The target was a UspA domain-containing protein.

Target sequence: MSLFIGDRILVPLDFSQDSFNALDETLNYIKDPNKITVIHVLLPLESVDPGVIWSTLDDDTRQRNIKNTFYERYPKSLVDNLNLVVKIGNPSLEIVDYAKNNNIDLIVIASHGRTGLNRFLLGSVTEKVVRLAQCPVLVWRDYHQDIESP

Starting minibinder sequence: SEYYKIKYIPPGQAPEGEEGLEEEGREVRVHVGKVALYVRLAHPNVFETIEAFIRKMVPEYSEEIIQEILRDVRKALEYMRQGWYVEITIN

Predicted starting complex, target first:
Amino acid sequence: MSLFIGDRILVPLDFSQDSFNALDETLNYIKDPNKITVIHVLLPLESVDPGVIWSTLDDDTRQRNIKNTFYERYPKSLVDNLNLVVKIGNPSLEIVDYAKNNNIDLIVIASHGRTGLNRFLLGSVTEKVVRLAQCPVLVWRDYHQDIESP
Amino acid sequence: SEYYKIKYIPPGQAPEGEEGLEEEGREVRVHVGKVALYVRLAHPNVFETIEAFIRKMVPEYSEEIIQEILRDVRKALEYMRQGWYVEITIN
Repeated sequence: MSLFIGDRILVPLDFSQDSFNALDETLNYIKDPNKITVIHVLLPLESVDPGVIWSTLDDDTRQRNIKNTFYERYPKSLVDNLNLVVKIGNPSLEIVDYAKNNNIDLIVIASHGRTGLNRFLLGSVTEKVVRLAQCPVLVWRDYHQDIESP
Repeated sequence: SEYYKIKYIPPGQAPEGEEGLEEEGREVRVHVGKVALYVRLAHPNVFETIEAFIRKMVPEYSEEIIQEILRDVRKALEYMRQGWYVEITIN
């Protein structure tokens, strides 16, 4: 059966332009948002000597803020029934573990966003996801990384 | 072919970027424009996954062209199982 019609699709989002482009293209391609899970991974809170600022922000609030920010950009009328998951941990491990534990059939991920020195060079999270995932991984390239006109 | 290209690289001549990759559990790489599919060669549905990807990405190709591509993909997978490196590009 078609890979994109009956599949459970996981789209990692780090709120970079590259990750937004990958999600936007997935939404255009699949047409059925209920097949799409977006995952964002927050890094664990870091302990600092003056912890006043971060000690007042708990994980539930951080997750709620991410969800609110996501739906400001993607109103529910645009992404009806899309599943949004926010995890805390190591990005590549949480993505791969989520895919395994939730029977994800395809991961769609941006190639990278910050170090596009070579169009074949994957970002560190993407490279680890490709290496570790048990399901297929579709890597989406960012157009602005390829623009080089003599 | 003007529709696709499959490049075969013998086991002793891995491309420079491939030398650091793990030798077991190689991934099949299929490039279509700005998108690349990576699927483990050992994945039980590797061929079906590649077929679905190709049909989705180039729906304008005729069934005759698609079947030609898929025959060569099957052959490429057999070569990869024998240790070859293969680059699959759909134009």

Nothing here was measured experimentally; all structures and binding effects are computational predictions.

## Mutant 1: R40W

In the starting binder, R40 on strand 3 formed hydrogen bonds to the backbone of target R131 and A133. After R40W, the predicted affinity was about the same, and the starting design remained the current lead.

The tryptophan lay against target A133 and Q134. Elsewhere, binder N45 met target I5, while binder K34 lost contact with target W140. New packing may have offset the lost hydrogen bonds.

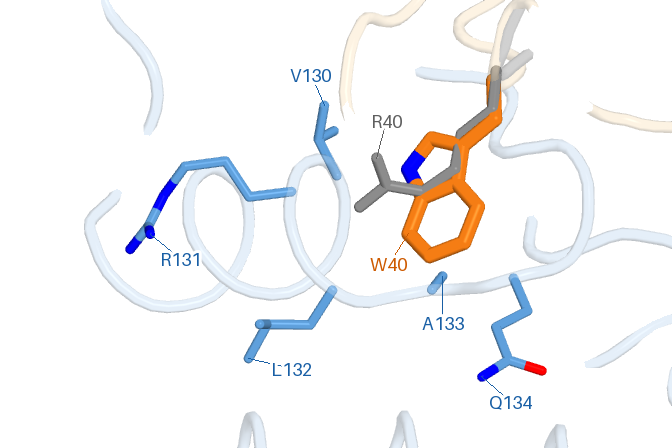
R40W beside target R131, A133 and Q134, with the old side chain gray, the new one orange and target residues blue. These views use one predicted model apiece and draw its polar contacts as dashes; the text goes by what most predictions agree on, which may be fewer bonds.

## Mutant 2: K56A

Binder K56, on helix 1, rested against target F4. When K56A was introduced, the modelled complex was tighter, and this mutant became the current lead.

Alanine still touched F4. It probably suited this hydrophobic spot because it kept the contact without confining a long, charged side chain.

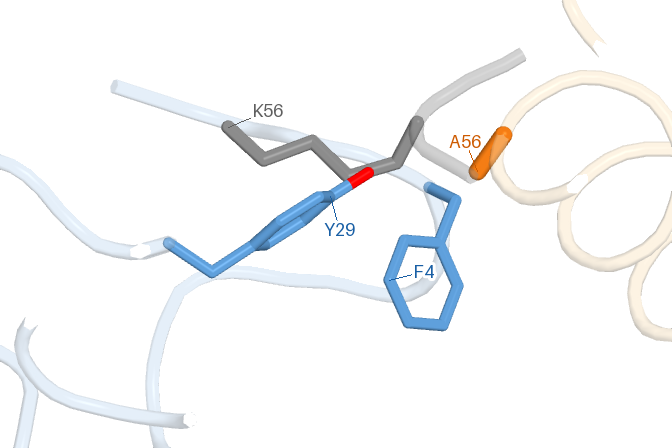
K56A near target F4 and Y29.

## Mutant 3: R40K

R40K replaced the arginine bonded to the backbone of target R131 and A133. It left the binder's predicted hold tighter than that of the current lead and was carried forward.

Lysine kept the positive charge but only the bond to R131, so the contacts did not explain the gain.

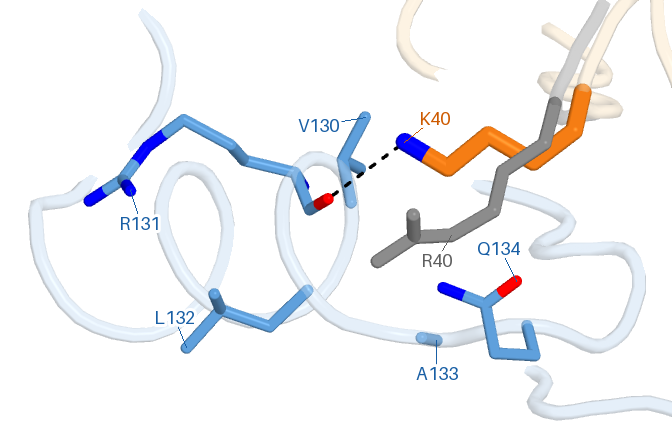
R40K beside target R131 and A133.

## Mutant 4: K34R and V39A

Binder K34, in a loop, shared a backbone hydrogen bond with target R141, and V39 on strand 3 sat against target P136. Together, K34R and V39A weakened predicted binding and were dropped.

Both contacts survived. Alanine may have covered the proline ring less well than valine, although neither change was tested alone.

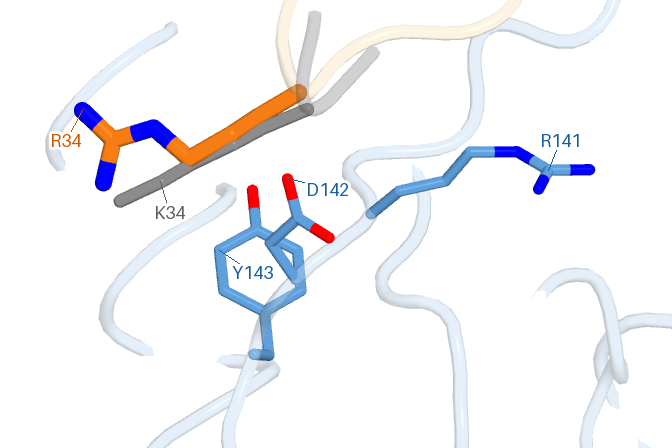
K34R with target R141, D142 and Y143.

## Mutant 5: L37I and E48I

Binder L37 on strand 3 touched target F4, while E48 on helix 1 grazed target I5. After L37I and E48I, the computed affinity was essentially unchanged, and the current lead stood.

I37 reached target P136 as well as F4, but I48 found no lasting partner. The changes may have been individually neutral or may have cancelled.

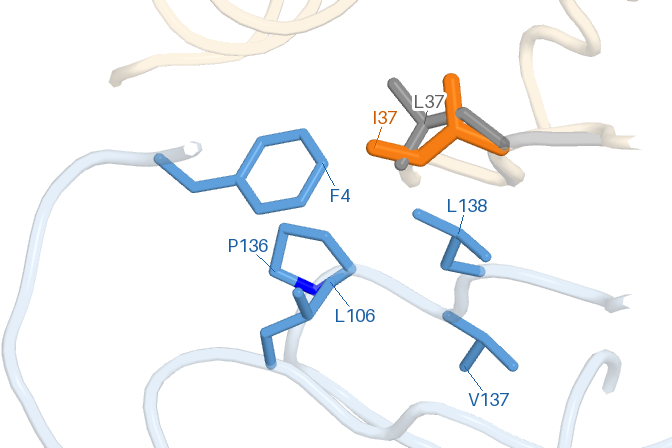
L37I among target F4, P136 and L138.

## Mutant 6: F53Y

Binder F53, on helix 1, leaned on target L138. With F53Y, the complex was predicted to be weaker, so phenylalanine stayed.

Tyrosine touched both F4 and L138 of the target, and binder L37 and A56 gained contacts with L138 and F4, respectively. The cost of placing a polar hydroxyl in a hydrophobic patch plausibly outweighed this extra packing.

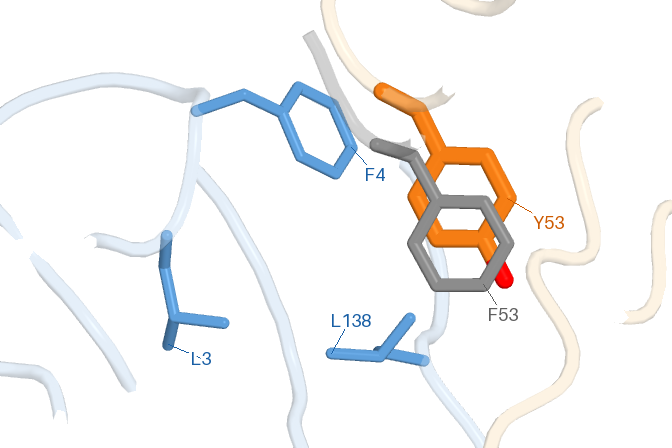
F53Y near target L3, F4 and L138.

## Mutant 7: T49F and A56Y

On the binder's helix 1, T49 contacted target F4 and P136, and A56 contacted target L3. T49F with A56Y left the modelled hold looser than in the current lead, and neither was kept.

F49 retained only P136, Y56 reached target Y29 as well as L3, and binder L37 met target L138. The two aromatic rings may have been too bulky for this face of the helix, but their effects were not separated.

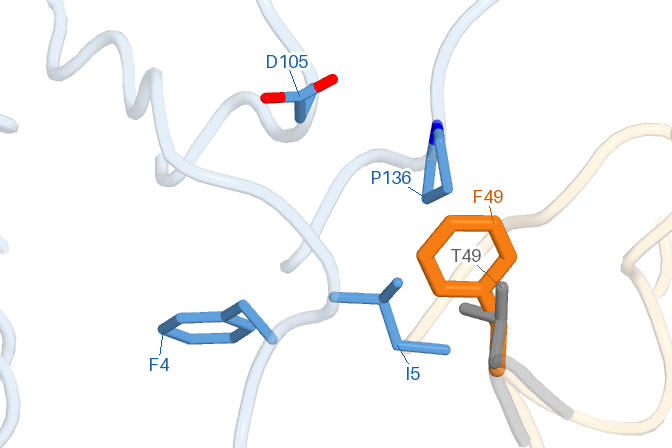
T49F with target F4, I5 and P136.

## Mutant 8: K40W

Binder K40 donated a hydrogen bond to the backbone of target R131. K40W greatly weakened predicted binding and was discarded.

Tryptophan lay against R131 and bonded to the backbone of target A133 instead. The direction agreed with the earlier mutants, in which lysine outranked arginine and tryptophan only matched it, but the contacts did not account for so large a loss.

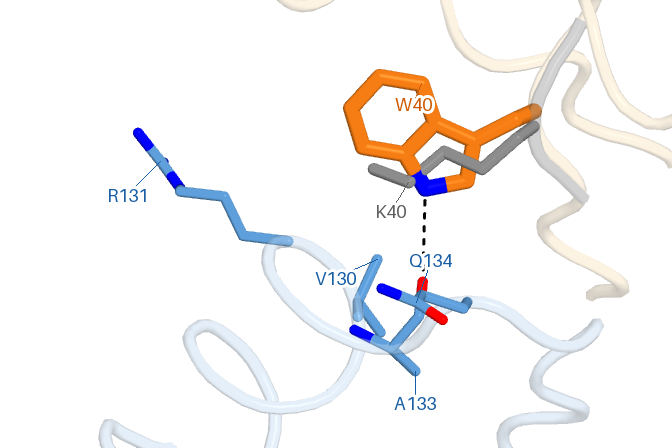
K40W beside target R131 and A133.

## Mutant 9: K40P

K40P removed the same lysine, whose partner was the backbone of target R131. Afterwards, the predicted affinity was about the same, and the current lead kept K40.

The binder shifted on the target, with proline against target Q134 and C135 and binder L37 against target L138. This rearrangement may have compensated for the missing hydrogen bond.

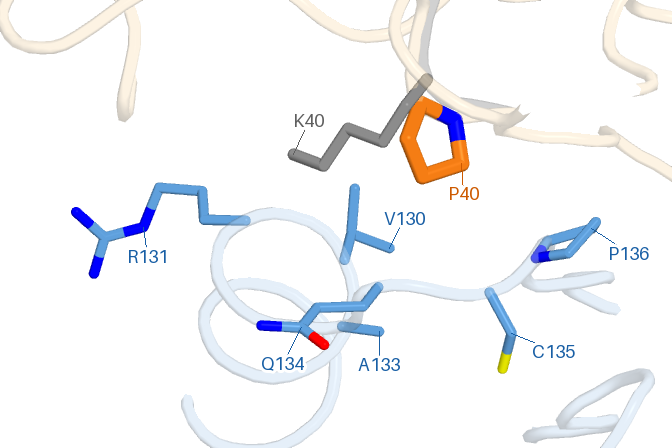
K40P near target Q134, C135 and P136.

## Mutant 10: F53S

The ring of binder F53 lay against target L138. When F53S was introduced, the computed complex was weaker, and the change was set aside.

Serine only brushed target L3, F4 and L138, although binder L37 gained contact with L138. Taken with F53Y, this suggested that the site preferred a side chain both large and wholly nonpolar.

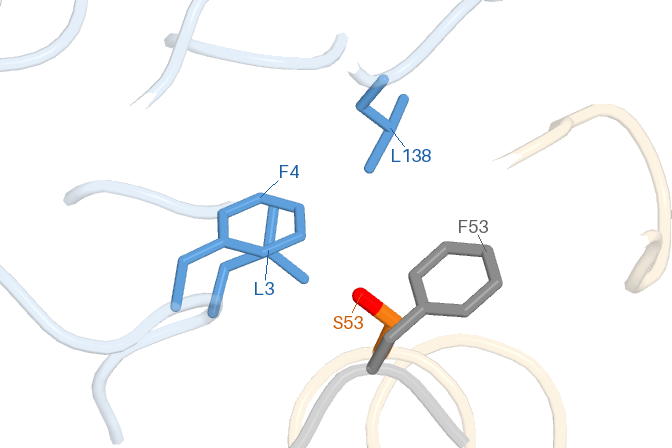
F53S with target L3, F4 and L138.

## Mutant 11: E27L and K40R

Binder E27, on strand 2, touched target V130, while K40 bonded to the backbone of target R131. E27L and K40R tightened the predicted hold, and the double mutant became the current lead.

L27 kept the V130 contact, and R40 again bonded to the backbone of both R131 and A133. Leucine is a more natural neighbor for valine than a charged glutamate, and arginine had earlier ranked below lysine. Both points hinted at a contribution from E27L, but no mutant isolated it.

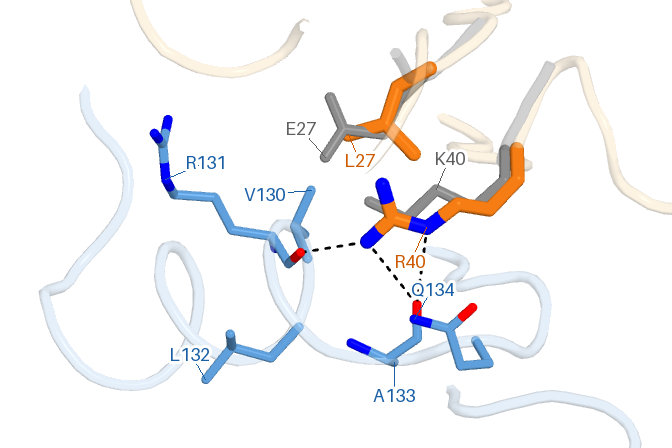
K40R and E27L, shown with target V130, R131 and A133.

## Mutant 12: A36I

Binder A36, on strand 3, paired with target V139 through a backbone hydrogen bond. A36I had no clear effect on predicted binding, so the current lead was unchanged.

Isoleucine preserved the bond and added a contact with target R141, which apparently contributed little here.

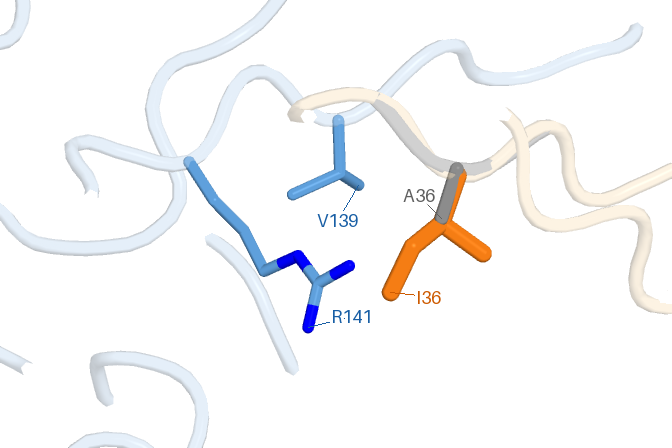
A36I beside target V139 and R141.

## Mutant 13: E19Y and T49M

Binder E19, in a loop, had no consistent contact with the target, whereas T49 rested on target P136. After E19Y and T49M, the computed affinity was far lower, and both were dropped.

Y19 likewise found no stable partner, and M49 stayed on P136. Binder E24 gained contact with target L132, while L27 lost target V130. As in mutant 7, a larger residue at position 49 may have disturbed the fit, though a second change clouded both cases.

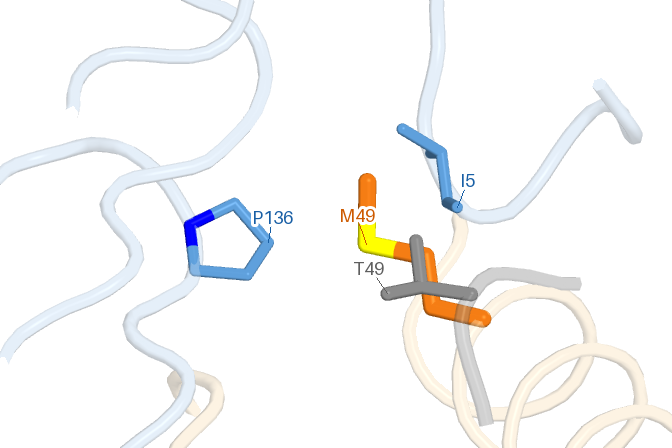
T49M near target I5 and P136.

## Mutant 14: A36V

A36V placed a branched side chain on the binder residue that paired with the backbone of target V139. The modelled complex was about as tight as before, and the change was not kept.

Valine retained the pairing and touched target R141, while binder L27 lost target V130. Added bulk at position 36 again seemed insufficient on its own.

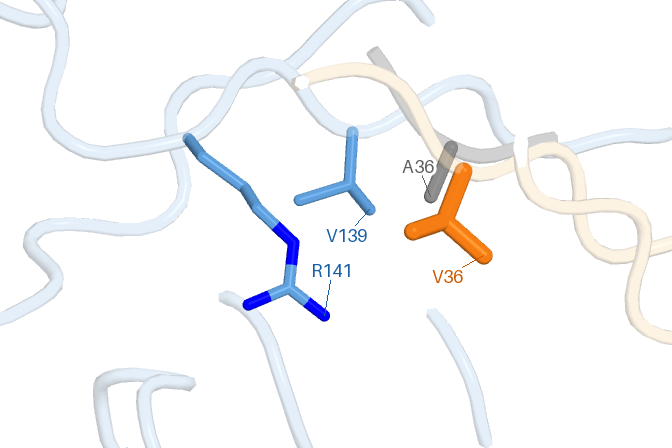
A36V beside target V139 and R141.

## Mutant 15: V35A and A36I

On the binder's strand 3, V35 contacted target L138 and W140, and A36 bonded to the backbone of target V139. V35A with A36I improved predicted binding, and both changes were retained.

A35 touched only W140, while I36 kept the backbone bond and reached target R141. Binder L37 and M57 gained contacts with target L138 and W140, respectively, and L27 lost target V130. Because A36I alone had been neutral, the gain appeared to require V35A, by itself or in combination. The smaller side chain may have let neighboring residues settle closer to the target.

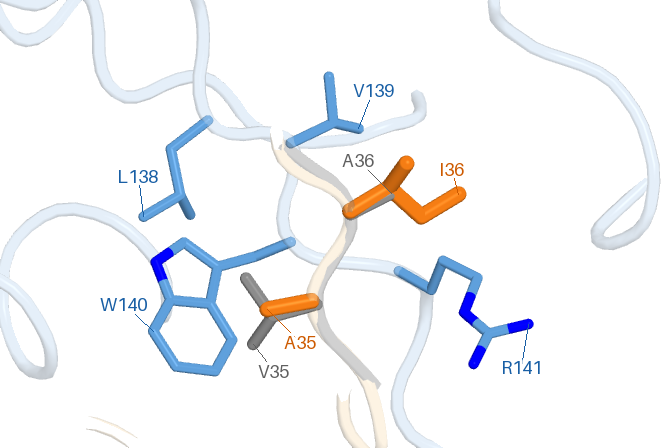
V35A and A36I with target L138, V139, W140 and R141.

## The final design

Mutant 15 was the best design overall and was predicted to bind far better than the start, with a confidently modelled interface. It carried E27L, V35A, A36I and K56A, with position 40 back to arginine.

Final sequence: SEYYKIKYIPPGQAPEGEEGLEEEGRLVRVHVGKAILYVRLAHPNVFETIEAFIRAMVPEYSEEIIQEILRDVRKALEYMRQGWYVEITIN

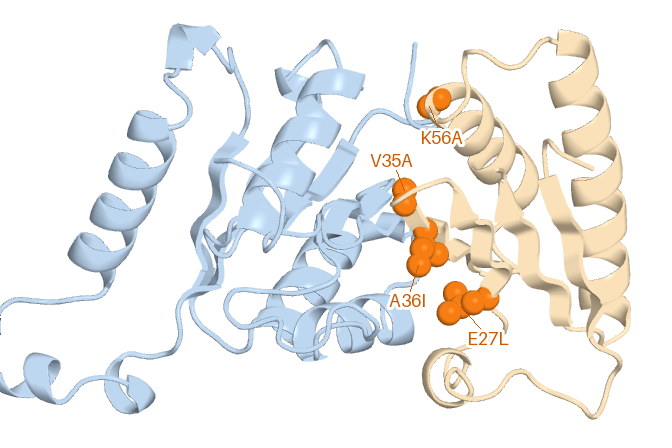
The final complex, with the target pale blue, the binder pale orange and side chains that differ from the start as orange spheres.

## What the target wanted

The predictions favored a binder strand paired with the target's backbone, joining binder K34, I36 and Y38 to target R141, V139 and V137. Hydrophobic side chains surrounded this pairing: binder L37 and F53 on target L138, Y38 on V130 and V139, V39 on P136, and M57 on Y29 and W140. Binder R40 added hydrogen bonds to the target backbone, and E23 formed a salt bridge with target R131.

The preferred binder residues were phenylalanine at 53, alanine at 56, alanine at 35 alongside isoleucine at 36, and lysine or arginine at 40, the latter together with leucine at 27. The predictions argued against polar replacements at 53 and against exchanging lysine for tryptophan at 40. Enlarging T49 or trimming V39 also looked unfavorable, though that evidence came only from paired changes.